Substitutions in a minibinder against the ZBTB44 BTB domain

A tyrosine, the only one in the site, lay among phenylalanines, small helical residues and polar loops on the target, the BTB domain of mouse zinc finger and BTB domain-containing protein 44 (ZBTB44). The binder was a helical miniprotein of 80 residues. All structures and effects on binding were computed, not measured.

Target sequence: CDITIRVQDKIFRAHKVVLAACSDFFRTKLVGQTEDENKNVLDLHHVTVTGFIPLLEYAYTATLSINT

Starting binder: SMAVKKIEILFIKMINLLRNPVKKGQSPKRISMMALLATDMMATKVKKVLKKNSKSTRKKILKVHKKSLLKIKKIIKKVN

This is the structural model for those sequences.
Amino acid sequence: CDITIRVQDKIFRAHKVVLAACSDFFRTKLVGQTEDENKNVLDLHHVTVTGFIPLLEYAYTATLSINT
Amino acid sequence: SMAVKKIEILFIKMINLLRNPVKKGQSPKRISMMALLATDMMATKVKKVLKKNSKSTRKKILKVHKKSLLKIKKIIKKVN
């Protein structure tokens, strides 16, 4: 994992390539950033944990799903 | 077609995720942000699926996408 996403009081670790592949919002936010781990934190101020968990699952399912 | 059914199932799940925060009385700002993310992810998936499918399948996928966007618009309107 190369990105930390903060939602409310919870922390999620993810892969930039996975998020960028499924979302123009994340692609815009994450592409062109430095490789510095301390600067790879994204706060989603107006998103809830209960809403974000299924979105994150969707991102990995949609990105890693092989067309079979 | 399997691609159309796959997209329908994914979008129904996405729309249902928005209904729960509305029922719990989450703020309009939080619901709007969730809807923006959901819309963005749906549009990105549609783009990818359209490239891999026939003209007739593309037409069906676009119809499902349009219907799903209208449902999300309705949800946002109710909280505003």

Each mutant was built on the best design so far, the incumbent, and compared with it. All substitutions were in the binder.

Mutant 1. L10Y/D40A enlarged a side chain in helix 1 and removed a carboxylate from helix 2. The starting design could not be placed reliably on the target, so the old residues' contacts were unknown. The mutant ranked worse. Its placement was also uncertain, leaving no structural explanation and no way to separate the substitutions.

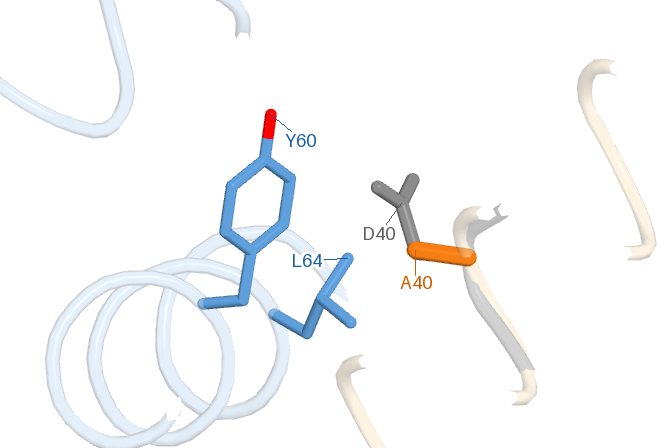
D40A near target Y60 and L64, with the old binder laid onto the new pose (old side chain gray, new one orange, target residues blue). In every panel, a dashed line is a polar contact in that particular model; the discussion ignores those that don't recur across predictions.

Mutant 2. R30S shortened a helix 2 arginine whose partners were likewise unknown. This mutant ranked far better and became the incumbent. The binder now took a well-defined position, with S30 hydrogen-bonded to the backbone of target H46. A small side chain probably let the helix approach this loop more closely than arginine allowed.

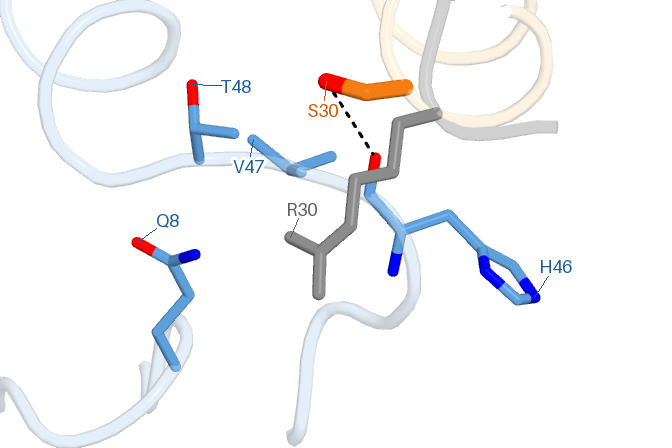
R30S with target Q8, H46, V47 and T48.

Mutant 3. I76L exchanged isomers at a helix 3 position that had no lasting contact with the target. The ranking hardly moved, and I76 was kept. Leucine found no partner either, which probably explained the indifference. Elsewhere, binder L17 met target L55 and binder K45 bonded to the backbone of target A62, without evident benefit.

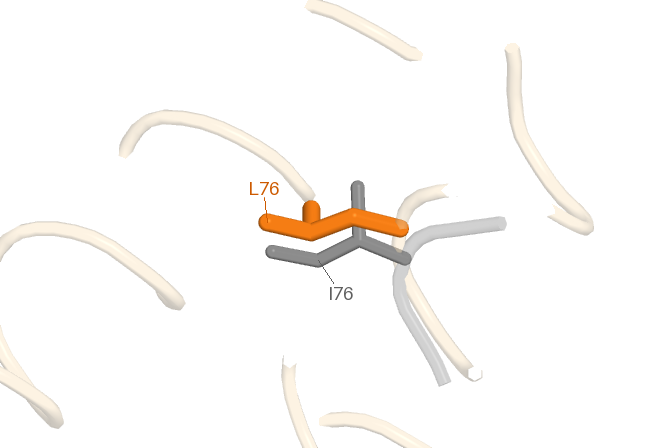
I76L, with no target residue near enough to draw.

Mutant 4. M34E put an acid in place of a helix 2 methionine that lay against target G51 and L55. It ranked about level with the incumbent and was not carried forward. E34 still touched G51 and hydrogen-bonded to target T48, including its backbone, but lost L55. The new polar bonds may have offset the lost nonpolar contact.

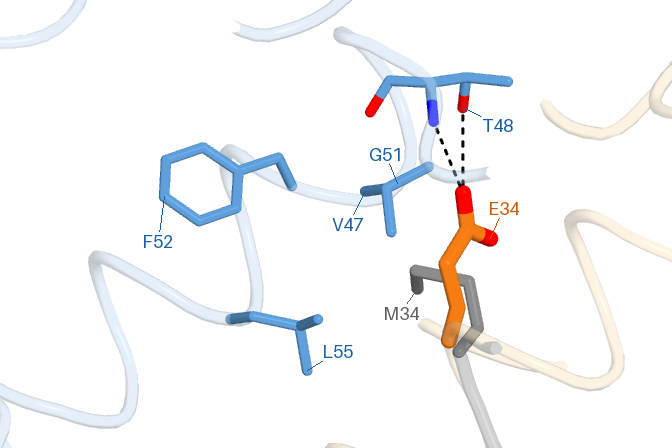
M34E with target V47, T48, G51, F52 and L55.

Mutant 5. M41K replaced a helix 2 methionine nestled among target C22, S23, F26, L55 and Y58. The mutant was expected to be a far weaker binder and was dropped. No reliable binding mode remained, probably because this largely nonpolar pocket could not compensate for burying a charged amine.

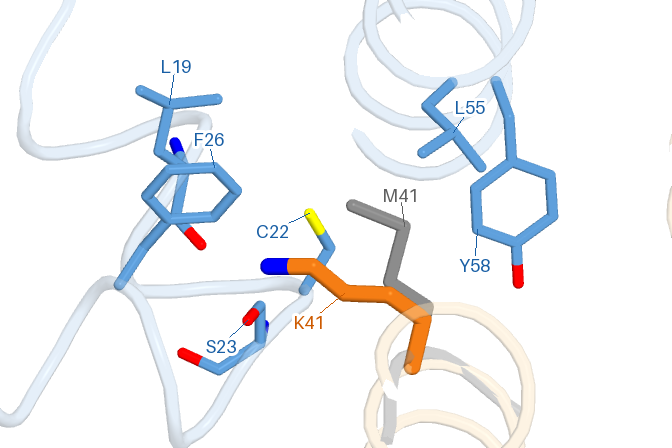
M41K laid onto the earlier design's pose, with target C22, S23, F26, L55 and Y58.

Mutant 6. D40I removed an aspartate that rested against target S23, D24 and F25, hydrogen-bonding to S23 and to the backbone of the other two. It ranked far worse, and the incumbent stood. The complex became ill-defined. Isoleucine removed the like-charge pairing with target D24, but its side chain could make no hydrogen bonds, which apparently mattered more.

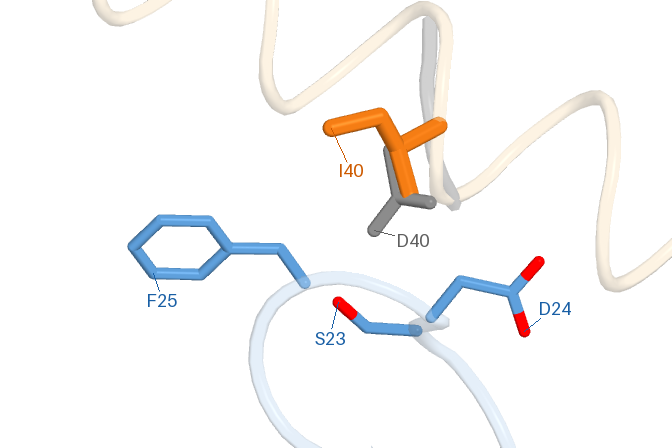
D40I laid onto the earlier design's pose, with target S23, D24 and F25.

Mutant 7. D40S presented a small hydroxyl to the same three target residues in place of the carboxylate. The mutant ranked worse and was set aside. S40 kept the hydrogen bonds to S23 and the D24 and F25 backbone but lost the close packing, and binder T44 parted from target S23. Serine seemed too small to replace aspartate fully.

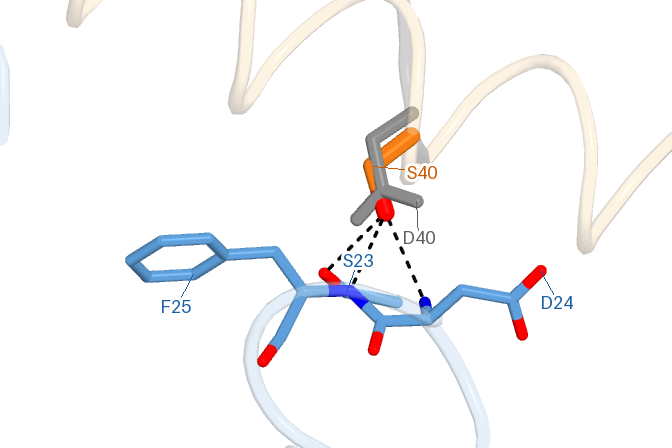
D40S with target S23, D24 and F25.

Mutant 8. M41H brought an imidazole to the methionine's pocket beside target F26, L55 and Y58. A far weaker binder was predicted, so M41 stayed. As with lysine, no dependable pose emerged. The rigid, polar ring probably fitted poorly where a flexible, nonpolar chain had lain.

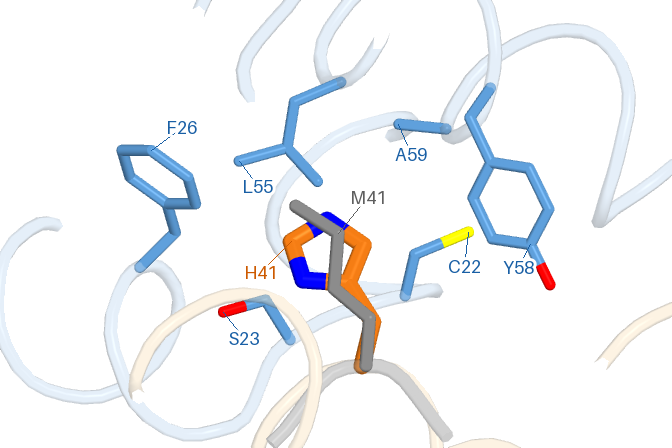
M41H with target C22, S23, F26, L55, Y58 and A59.

Mutant 9. L17E changed a helix 1 leucine that leaned on target P54. It ranked better and took over as incumbent. E17 still touched P54, while binder M34 gained target V47 and binder K45 bonded to the backbone of target A62. The glutamate made no new contact itself, so the cause was unclear, though a polar residue may have suited this edge of the interface.

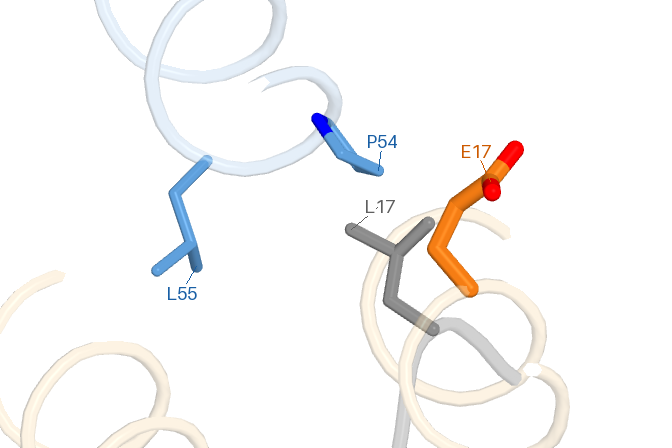
L17E with target P54 and L55.

Mutant 10. D40E/V49W lengthened the acid bonded to target S23, D24 and F25, and enlarged a helix 2 valine that had no regular partner. The pair ranked far worse and was discarded. E40 preserved the aspartate's contacts, and W49 reached target A62 and I66. Helix 1 gained some packing, but binder M41 lost target F26, binder K45 lost its bond to A62, and binder K47 lost a salt bridge to target D24. Added bulk may have shifted helix 2, though neither substitution could be blamed alone.

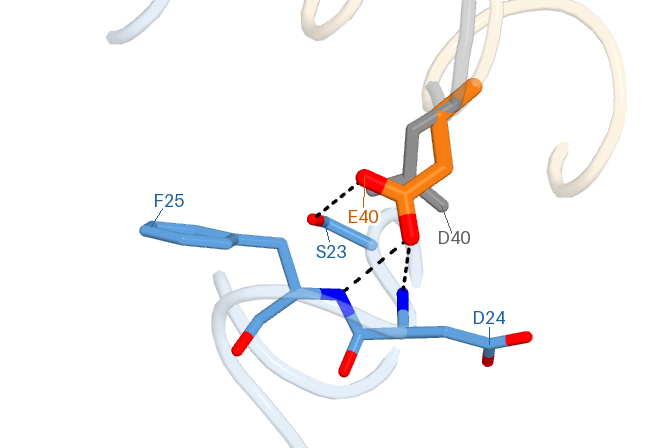
D40E with target S23, D24 and F25.

Mutant 11. S30Y placed an aromatic ring where serine had bonded to the backbone of target H46. The result ranked far worse, leaving S30 in place. The binder could no longer be positioned with confidence. Together with the original arginine, this suggested there was little room beside the loop.

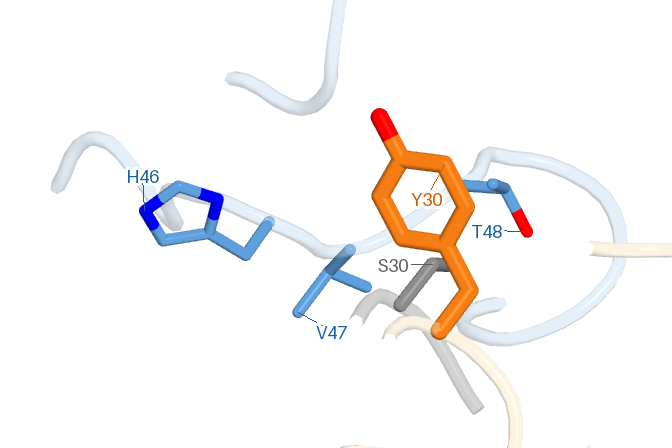
S30Y with target H46, V47 and T48.

Mutant 12. D40S, now in the incumbent carrying E17, again shortened the residue bonded to target S23 and the D24 and F25 backbone. This time the mutant was expected to be a far weaker binder, and it was not kept. S40 held only the bond to S23, and the salt bridge from binder K47 to target D24 disappeared. Losing the backbone bonds may have made the penalty larger than in mutant 7.

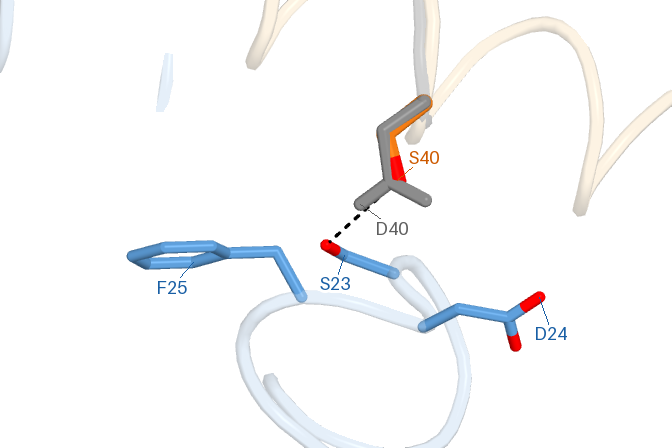
D40S beside target S23, D24 and F25.

Mutant 13. M34N put a short amide in place of the methionine, which now lay against target V47 and G51. It ranked far worse and was dropped. N34 touched G51 and bonded to target T48 but lost V47. Binder M33 also left target F25, while binder L37 gained target F26. Since glutamate had been tolerated in an earlier incumbent, insufficient length was a likelier cause than polarity.

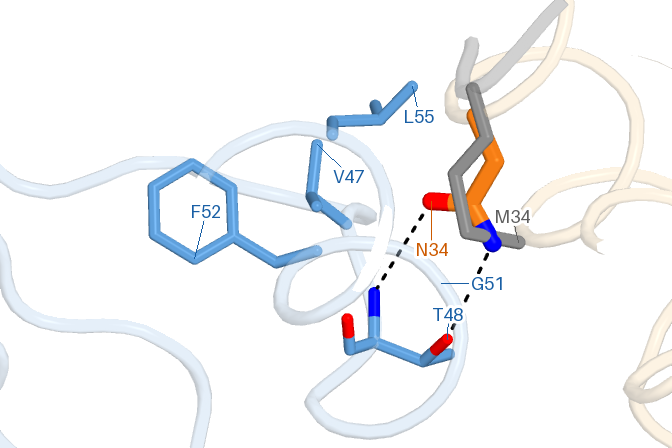
M34N with target V47, T48, G51, F52 and L55.

Mutant 14. M34V/L37R altered that same methionine and a leucine one turn along, which covered target F25 and L55. The prediction was for a far weaker binder, and both were rejected. The mutant had no trustworthy pose. Either a charge against the hydrophobic patch or a short, branched residue at position 34 could have been responsible.

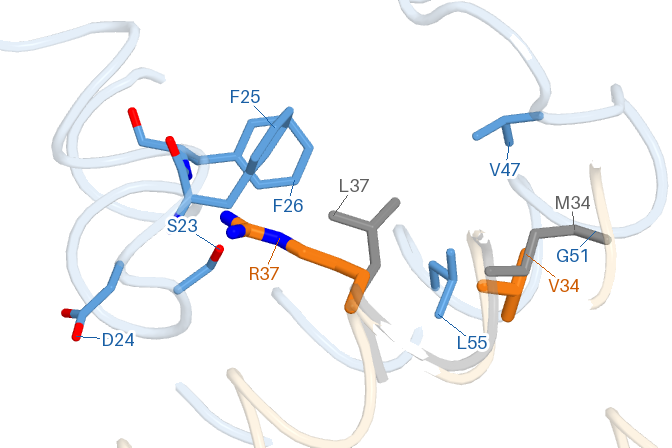
M34V/L37R laid onto the earlier design's pose, with target F25, F26, V47, G51 and L55.

Mutant 15. M41Y/K48F introduced aromatics for the methionine touching target C22, F26, L55 and Y58 and for a lysine bonded to the backbone of target A21. It ranked far worse, so the incumbent remained. Its contacts could not be assigned reliably. Crowding of the pocket by tyrosine would fit the other results at position 41, but K48F may have contributed.

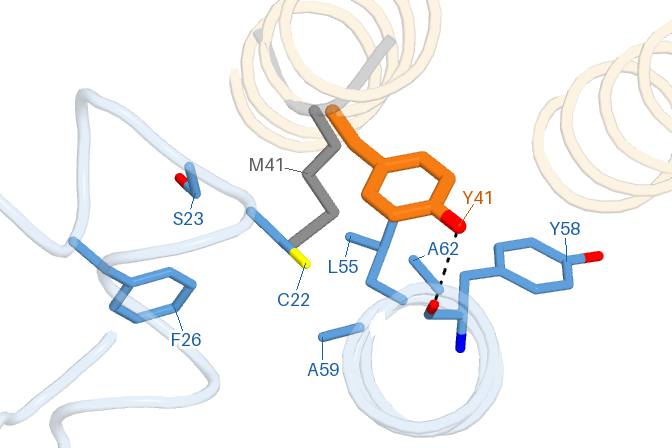
M41Y with target C22, S23, F26, L55 and Y58.

Mutant 16. E17H/P21Y changed two helix 1 residues, the glutamate on target P54 and a proline that only grazed target G51. The mutant ranked better and became the incumbent. H17 lay against G51 and P54 and bonded to the G51 backbone, while Y21 touched G51 and bonded to the backbone of target T48. Binder Q26 lost T48, and binder K47 lost its salt bridge. The rings probably covered surface left open by glycine's lack of a side chain, though their separate contributions were unknown.

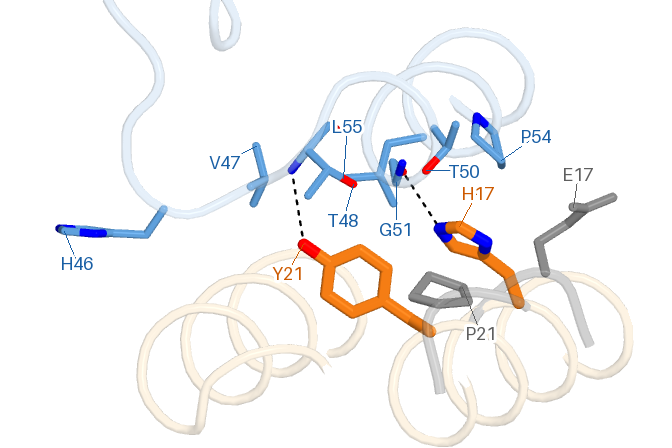
E17H/P21Y with target T48, T50, G51 and P54.

Mutant 17. K48G removed a helix 2 side chain that now rested on target A21. The ranking was essentially unchanged, and K48 was retained. Glycine made no persistent contact, suggesting that this peripheral interaction had added little.

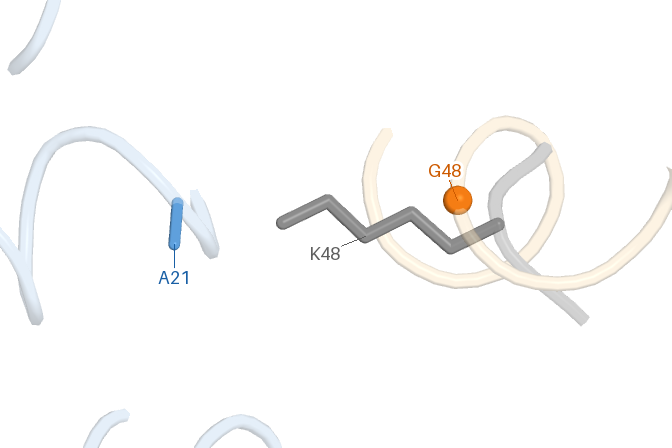
K48G with target A21.

The best design overall was mutant 16, which differed from the start by L17H/P21Y/R30S. It ranked far better than the start and had a confidently predicted interface.

Final binder: SMAVKKIEILFIKMINHLRNYVKKGQSPKSISMMALLATDMMATKVKKVLKKNSKSTRKKILKVHKKSLLKIKKIIKKVN

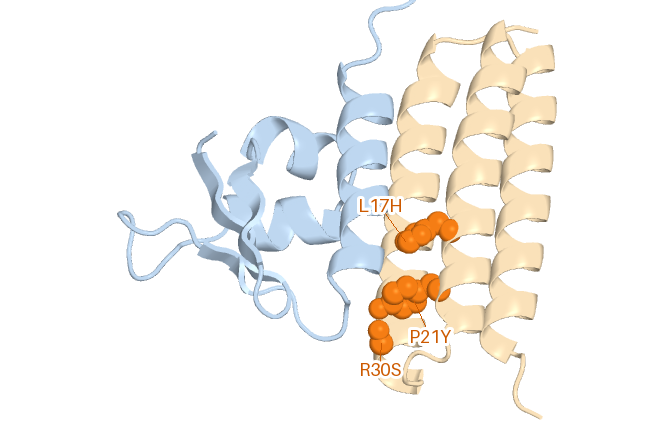
The final complex, with the target pale blue, the binder pale orange and side chains that differ from the start as orange spheres.

The predictions favored a binder whose helix 2 laid nonpolar side chains (M33, M34, L37 and M41) across target F25, F26, V47, L55 and Y58, with binder L10 and M14 packing alongside from helix 1. Methionine was preferred over charged or polar replacements at position 41, while position 34 appeared to need a long side chain. The favored polar residues bonded to the target's backbone: a small serine at 30 for target H46, aspartate at 40 for target D24 and F25 despite the nearby like charge, and histidine and tyrosine together at 17 and 21 for target G51 and T48.

The predictions disfavored bulk at binder position 30, asparagine at 34, isoleucine or serine at 40, and lysine or histidine at 41. Single substitutions at positions 48 and 76 made little difference.